# Editing a nanobody against an MI domain protein

A glutamate flanked by two methionines puts a negative charge between two greasy side chains on our target, an MI domain-containing protein from rosids.

The target sequence: MAKGFSRVDQDAFKGGSDRIGGDLPRYKKDTVTIIQEYFLSDDILELIRSLENLGSLEYNSVFLKKLITLAMDRKNKEKEMASVLLSALHMEMFSTEDFINGFIMLLEST

The starting nanobody: QLQLVESGGGLVQPGGSLRLSCEASGFPYGALRMGWYRQAPGKQRELVAYITIVDTTYYADSVKGRFTISRDNAKNTVYLQMNSLRPEDTAIYYCAKLKGGYPYGIPSYWGKGTPVTVSS

Modelled complex:
């Protein structure tokens, strides 16, 4: 047993044993806002802080897919900002598995 | 380039206190999500405590109320204050950087460890 270490993460993931639409749709909406604010501020630490406040580590791959999708529709500056952010997230927050799963999700949506 | 260096371990009597430090260097954004692990002789390494970038903290049941994890961002240092130490707290204590993974992330980088012995 996880020794009670990750109450918030466990509760979010185990929300009624079934994933309810409110958690993931809300996460997707909130991450759009977070990413849009990042494109305006160029503040990687504030983005990471905002993402940590969501407290939903099980959705890291969803965040990655959304970041890439939004950056594809942006100009070169925001694309470069997204590239720098992907590198920072890999260093600071997201596992290689999160990235692989995010790319798989991106490919499946095409 | 990337380094986690623990210090503050030693020999202490039961009921005593120690403060462990973990200084992170080479991380462009600082020591963000970090944990303390420990490994007693012949045992598996276990999570003791972790701290998130927003200073939310978590503790193993065996140390709740006795240990406190904290951070000083100006020094890129994470601490483990260990009070009311018991012989079963004897272990090598490791600092780790955490990323990804349910429920609290997995270790992606480790320090060398600092030994703690609680003995009469």
């Amino acid at each position: 047993m996880a020794k009670g270490f990750s109450r918030v993460d466990q509760d979010a993931f185990k929300g009624g044993s079934d994933r309810i639409g409110g958690d993931l749709p809300r996460y997707k909406k909130d991450t759009v806002t977070i990413i849009q604010e990042y494109f305006l501020s160029d503040d990687i630490l504030e983005l990471i802080r905002s993402l940590e406040n969501l407290g939903s580590l099980e959705y890291n791959s969803v965040f990655l897919k959304k970041l890439i999708t939004l950056a594809m529709d942006r100009k070169n500056k925001e694309k470069e900002m997204a590239s720098v952010l992907l590198s920072a997230l890999h260093m600071e927050m997201f596992s290689t598995e999160d990235f692989i799963n995010g790319f798989i999700m991106l490919l499946e949506s095409t | 380039q990337l380094q986690l260096v623990e210090s503050g371990g030693g020999l202490v009597q039961p009921g005593g206190s120690l403060r462990l430090s973990c200084e992170a260097s080479g991380f462009p954004y600082g020591a963000l999500r970090m944990g303390w692990y420990r490994q007693a002789p012949g045992k598996q390494r276990e999570l003791v405590a972790y701290i998130t970038i927003v200073d939310t903290t978590y503790y193993a049941d065996s140390v709740k109320g006795r240990f406190t994890i904290s951070r000083d961002n100006a020094k890129n240092t994470v601490y483990l204050q260990m009070n009311s130490l018991r012989p079963e707290d004897t272990a090598i204590y490791y600092c780790a950087k955490l990323k990804g993974g349910y429920p609290y992330g997995i270790p992606s980088y480790w320090g060398k460890g600092t030994p703690v012995t609680v003995s009469s």

Numbering runs sequentially along each chain. Every structure and outcome here is computed, and none is measured in an assay. Each mutant is compared with the parent sequence, the best design so far.

## Lysine 97 to glutamate

Would this edit mature affinity? No, it erodes predicted affinity severely. The binder's Lys97, in CDR3, forms a salt bridge with that flanked glutamate, target Glu92. The mutant has no reliable pose, probably because attraction becomes repulsion.

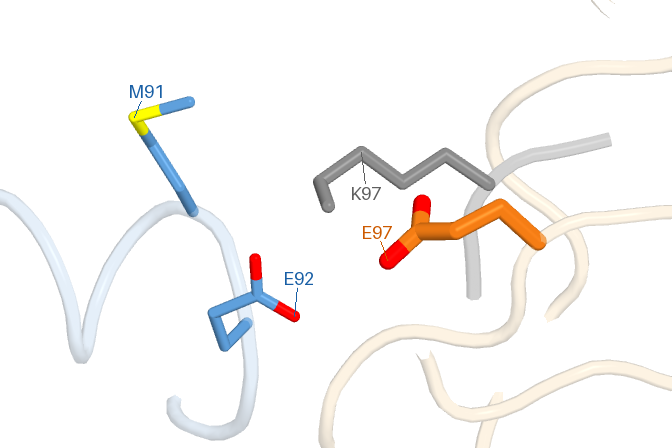
Lysine 97 to glutamate near target Met91 and Glu92, with the old side chain gray, the new one orange and target residues blue. These views use one predicted model apiece and draw its polar contacts as dashes; the text counts only contacts that most of the models share.

## Isoleucine 53 to methionine

Does this mutant retain less affinity than the parent sequence? No, it is predicted to retain about the same. Either side chain in CDR2 rests against target Ile48, Arg49 and Glu52, suggesting some tolerance for hydrophobic shape. Isoleucine stays.

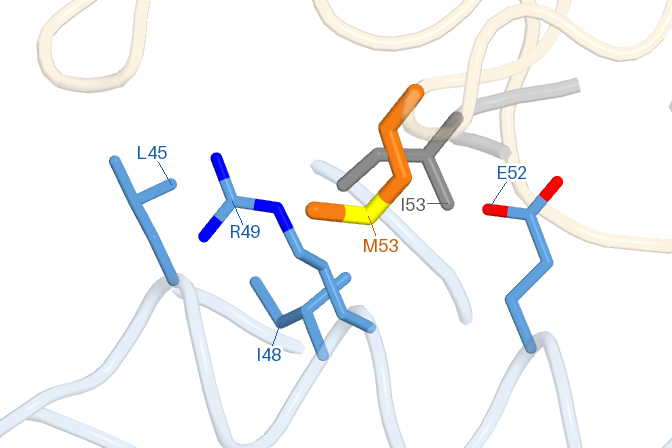
Isoleucine 53 to methionine beside target Ile48, Arg49 and Glu52.

## Tyrosines 59 and 102 to phenylalanine

Should we expect removing both hydroxyls to improve the binder? No, expect no meaningful change. Position 59 in CDR2 makes no lasting contact either way, while 102 in CDR3 goes from grazing target Gln10 and Lys14 to grazing Glu58. Neither edit is kept.

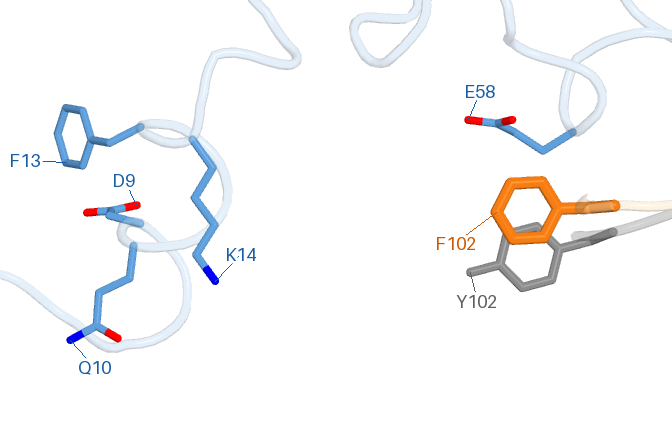
Tyrosine 102 to phenylalanine with target Gln10, Lys14 and Glu58.

## Tyrosine 29 to phenylalanine, glycine 100 to proline

What happens to binding with this pair? It is predicted to deteriorate. In the parent sequence, Tyr29 of CDR1 nestles against target Ile44, Leu45, Ala88 and Glu92, and Gly100 of CDR3 hydrogen-bonds backbone to backbone with target Met93. The mutant cannot be placed confidently, and either the missing hydroxyl or proline's constrained backbone could be responsible.

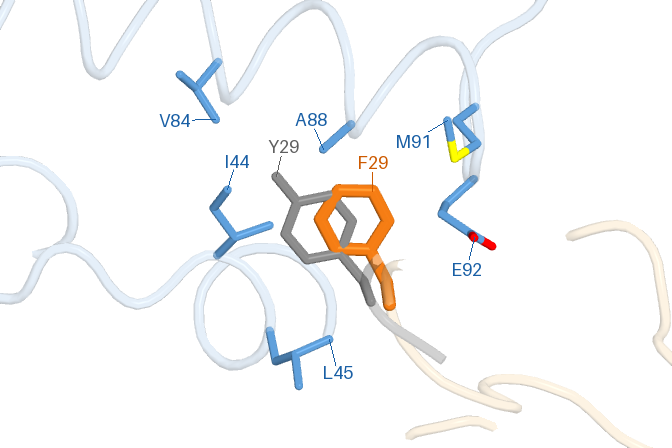
Tyrosine 29 to phenylalanine among target Ile44, Leu45, Ala88 and Glu92.

## Tyrosine 29 to leucine, tyrosine 104 to threonine

Do these edits strengthen or weaken the complex? They weaken the modelled complex greatly, leaving no dependable pose. Two rings vanish together: Tyr29 from its mostly hydrophobic patch, and Tyr104 of CDR3 from target Phe5 and Ser6.

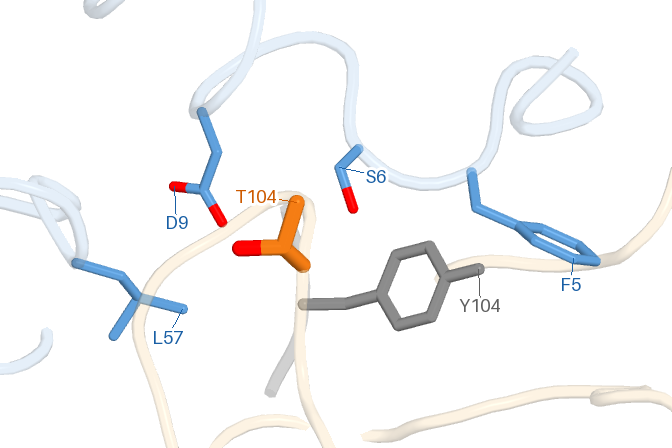
Tyrosine 104 to threonine, overlaid on the earlier pose near target Phe5 and Ser6.

## Tyrosine 29 to glutamate

Is this a gain-of-binding mutant? No, predicted binding falls steeply, and the pose becomes uncertain. This edit isolates position 29, where a negative charge probably suits neither the target's greasy Ile44 and Leu45 nor its acidic Glu92.

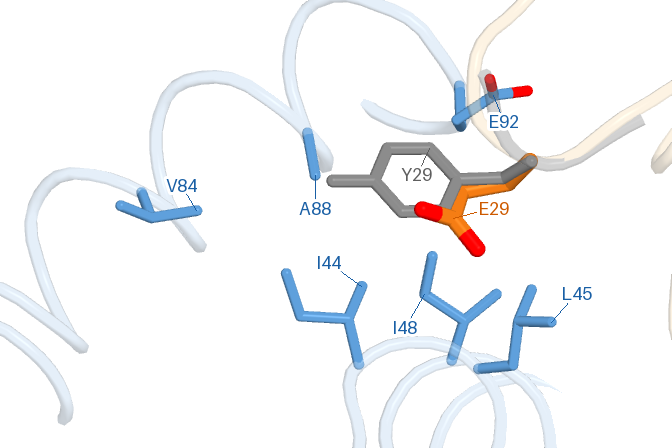
Tyrosine 29 to glutamate, overlaid on the earlier pose near target Ile44, Leu45 and Glu92.

## Phenylalanine 27 and lysine 97 to histidine

Would two histidines mature affinity? No, they sharply erode computed affinity, and no convincing pose remains. Phe27 in CDR1 only brushes target Glu92, so the likelier cause is replacing the salt-bridging Lys97 with a shorter, mostly neutral side chain.

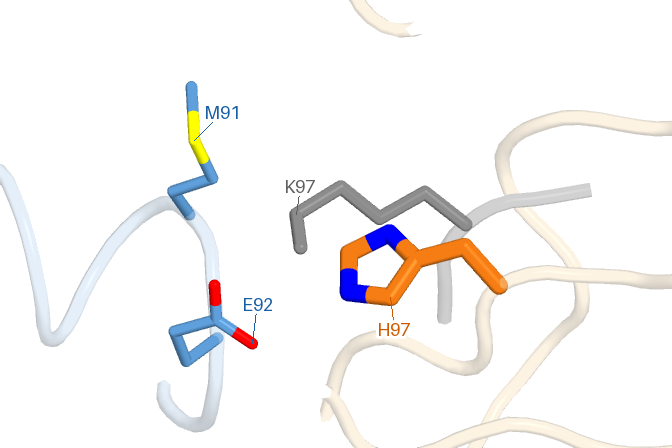
Lysine 97 to histidine near target Met91 and Glu92.

## Glycine 105 to proline

Does this mutant hold less affinity than the parent sequence? No, it is predicted to hold more, and it becomes the parent sequence. Neither residue at this CDR3 position steadily touches the target, and the binder's Tyr104 leaves target Phe5 as the pose shifts. The contacts don't explain the gain, though proline may stiffen the loop.

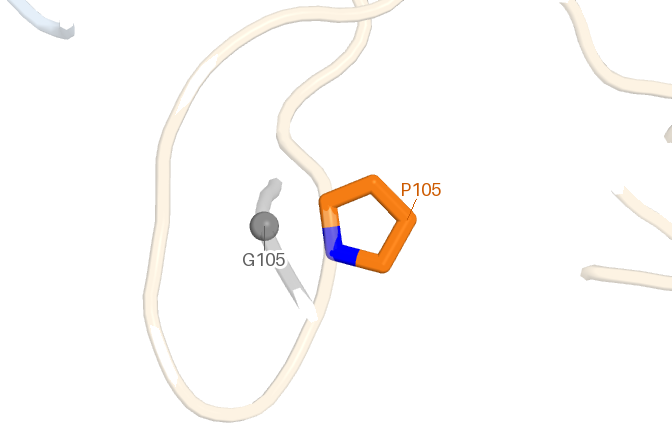
Glycine 105 to proline, with no target residue close enough to draw.

## Threonine 52 to serine, glycine 100 to aspartate

Should we expect this pair to improve the binder? No, expect a decline. In CDR2, Thr52 leans on target Glu52, which serine hardly reaches. The binder's Asp100 keeps the backbone bond to target Met93 and adds packing, but brings its negative charge close to that same glutamate. Both edits may contribute.

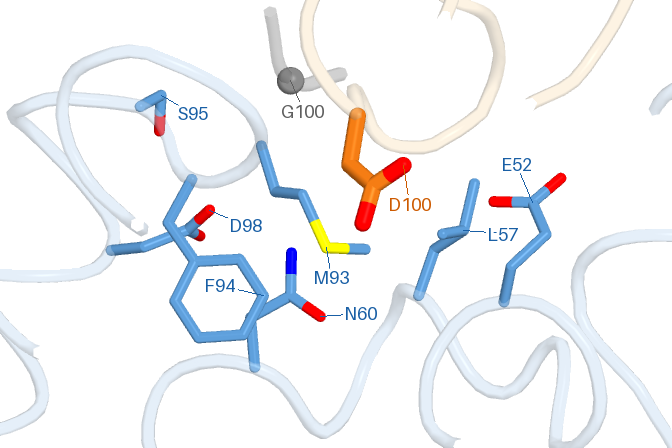
Glycine 100 to aspartate with target Glu52, Leu57 and Met93.

## Tyrosine 29 to valine, tyrosine 102 to asparagine

What happens to binding when the binder carries both? Predicted binding deteriorates badly, with no trustworthy pose. Valine is probably too small to fill tyrosine's place against target Ile44, Leu45, Ala88 and Glu92. The binder also loses the Tyr102 ring, which now rests on target Leu57 and Glu58.

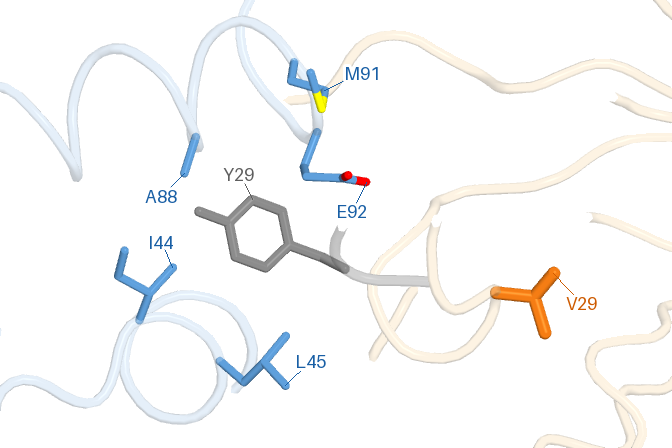
Tyrosine 29 to valine, overlaid on the earlier pose near target Ile44, Leu45, Ala88 and Glu92.

## Arginine 33 to tyrosine, leucine 98 to arginine

Does this pair strengthen or weaken the complex? It strengthens the predicted complex, and both edits join the parent sequence. In CDR1, Tyr33 trades arginine's salt bridge with target Glu52 for a hydrogen bond, and packs against target Ile48 and Glu52. In CDR3, Leu98 merely skims target Glu92, whereas Arg98 forms a salt bridge with target Asp9 and lies against Phe13. Each new side chain offers both polar and nonpolar contact, so either could drive the gain.

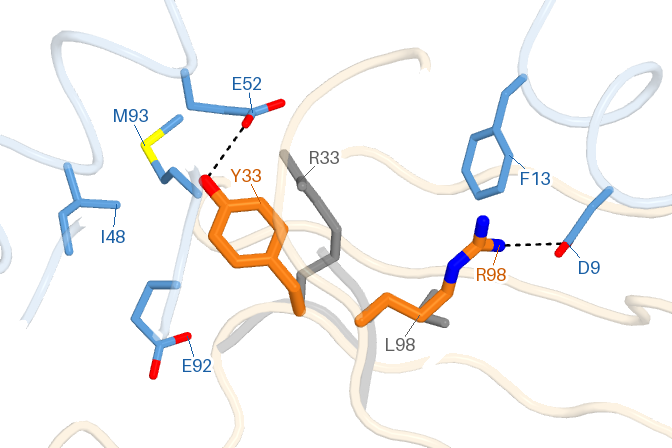
Arginine 33 to tyrosine and leucine 98 to arginine, with the old binder overlaid on the new pose near target Asp9, Phe13, Ile48 and Glu52.

## Tyrosine 58 to asparagine, tyrosine 102 to valine

Is this a gain-of-binding mutant? Yes, it gains predicted binding and becomes the parent sequence. In CDR2, Tyr58 grazes target Ala12, while Asn58 settles against target Phe13. Position 102 exchanges target Phe13 and Leu57 for Ser95, and the binder's Gly101 gains backbone hydrogen bonds to target Asn60 and Met93. Smaller side chains may let the loops seat better.

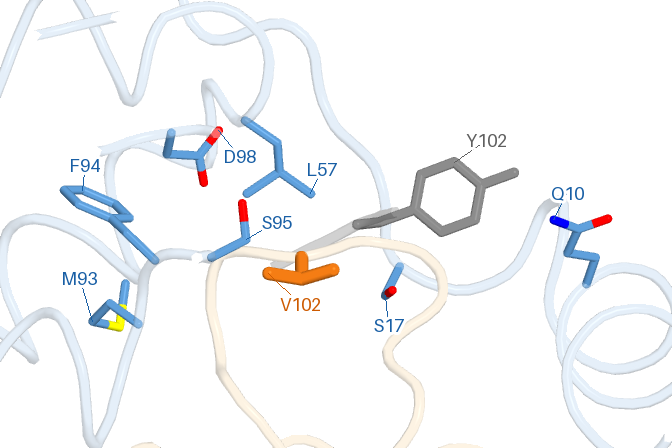
Tyrosine 102 to valine near target Leu57 and Ser95.

## Asparagine 58 to valine, arginine 98 to glutamate

Would these edits mature affinity? No, they erode computed affinity. Position 58 lets go of target Phe13, and position 98 loses its salt bridge with target Asp9, which probably repels glutamate. Either loss could matter.

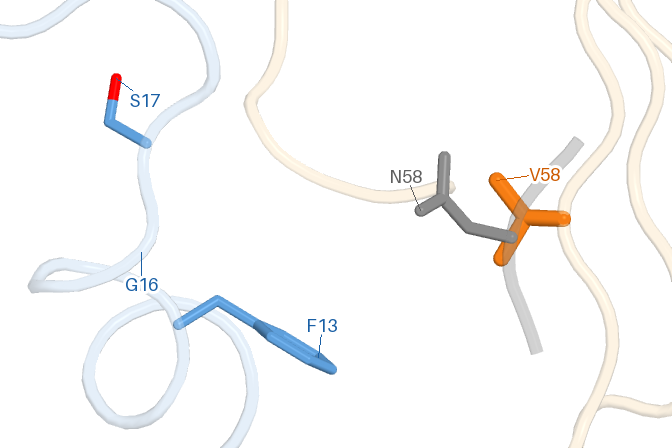
Asparagine 58 to valine near target Phe13, Gly16 and Ser17.

## Glycine 101 to tyrosine, tyrosine 104 to tryptophan

Does this mutant retain less affinity than the parent sequence? Yes, it is predicted to retain far less. In CDR3, Tyr101 keeps glycine's backbone bonds and adds contacts with target Leu51, Gly55, Ser56 and their neighbors. Meanwhile, position 104 loses target Gln10, and the binder's Pro103 slips off target Leu57. The contacts alone don't explain so large a drop.

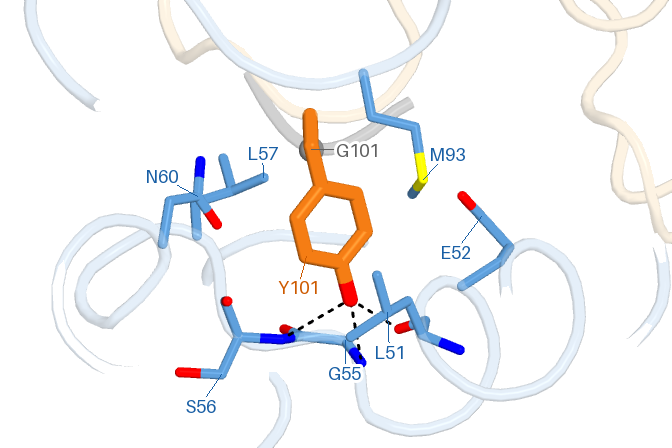
Glycine 101 to tyrosine among target Leu51, Gly55, Ser56, Asn60 and Met93.

## Alanine 31 to asparagine, tyrosine 33 to alanine

Should we expect these CDR1 edits to improve the binder? No, expect a steep decline, with no settled pose. Ala31 makes no lasting contact, so suspicion falls on position 33, where alanine can supply neither tyrosine's hydrogen bond to target Glu52 nor its reach toward Ile48 and Met93.

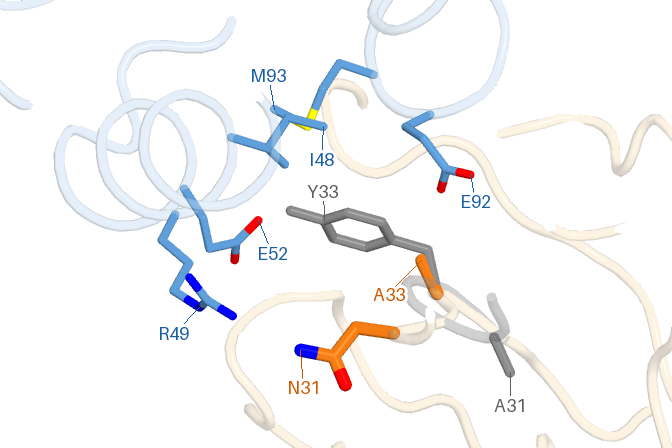
Tyrosine 33 to alanine and alanine 31 to asparagine, overlaid on the earlier pose near target Ile48, Glu52 and Met93.

## Glycine 30 to histidine, glycine 100 to serine

What happens to binding without these glycines? Modelled binding deteriorates sharply. Position 30 in CDR1 only brushes target Glu92 either way, while Ser100 keeps a backbone bond to that residue and adds a hydrogen bond to target Glu52. But the pose shifts, pulling the binder's Tyr29 off target Ala88 and Glu92, and its Tyr33 off target Ile48. That lost packing may outweigh the new bond.

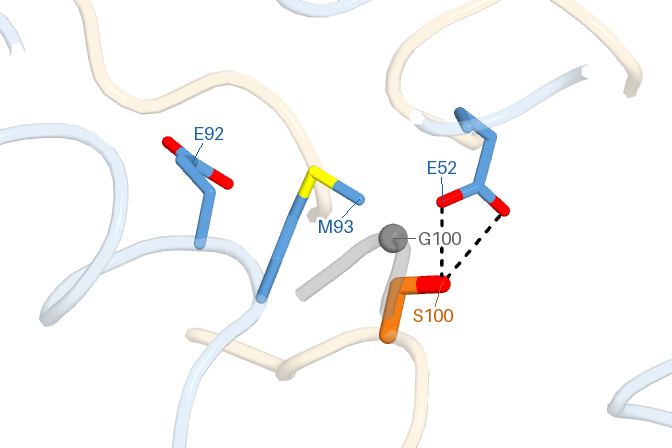
Glycine 100 to serine beside target Glu52, Glu92 and Met93.

## Isoleucine 106 to valine

Does this edit strengthen or weaken the complex? It is predicted to do neither. Neither side chain at this CDR3 position holds on to the target, so trimming a carbon probably matters little. Isoleucine stays.

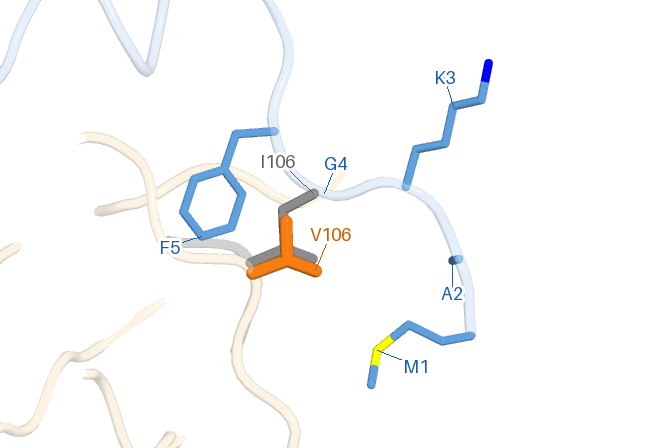
Isoleucine 106 to valine with target Met1 through Phe5.

## Proline 103 to asparagine

Is this a gain-of-binding mutant? No, predicted binding is about level, and proline stays. In CDR3, Pro103 sits against target Leu57, which asparagine only skims. A new hydrogen bond from the binder's Tyr104 to target Gln10 may compensate.

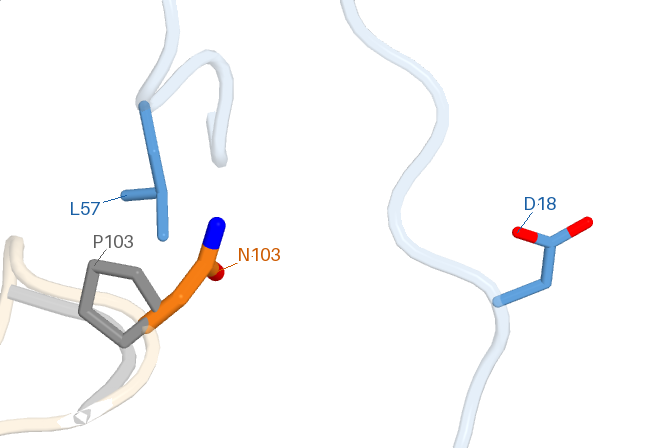
Proline 103 to asparagine near target Asp18 and Leu57.

## What this target wants

The best design carries Tyr33, Asn58, Arg98, Val102 and Pro105, and is predicted to bind far better than the start, with a confidently modelled interface.

Its sequence: QLQLVESGGGLVQPGGSLRLSCEASGFPYGALYMGWYRQAPGKQRELVAYITIVDTTNYADSVKGRFTISRDNAKNTVYLQMNSLRPEDTAIYYCAKRKGGVPYPIPSYWGKGTPVTVSS

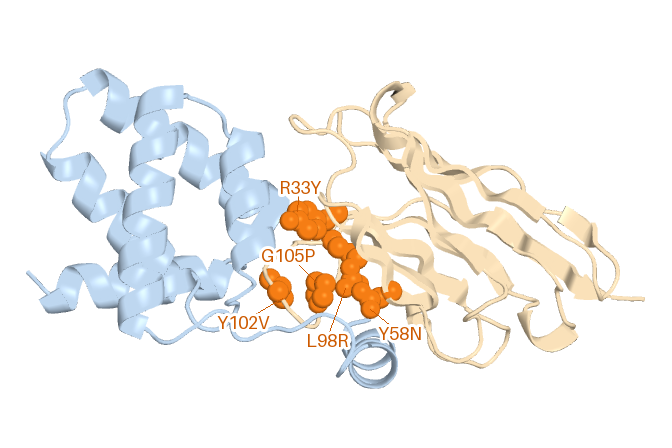
The final complex, with the target pale blue, the binder pale orange and side chains that differ from the start as orange spheres.

The predictions favor positive charges at binder positions 97 and 98, facing target Glu92 and Asp9. They favor tyrosine at 29, against target Ile44, Leu45 and Ala88, and at 33, where it covers target Ile48 and hydrogen-bonds to Glu52. Binder position 53 accepts hydrophobic isoleucine or methionine, and the smaller pairing of Asn58 and Val102 beats two tyrosines. In CDR3, they favor proline at 105 and glycines at 100 and 101, whose backbones pair with target Glu92 and Met93.

They disfavor acidic side chains near the target's own, shrinking the binder's Tyr29 or Tyr33, and replacing those two glycines, even when that adds contacts. Much of this rests on paired edits, so the clearest evidence is for the binder's Lys97, Tyr29 and Pro105.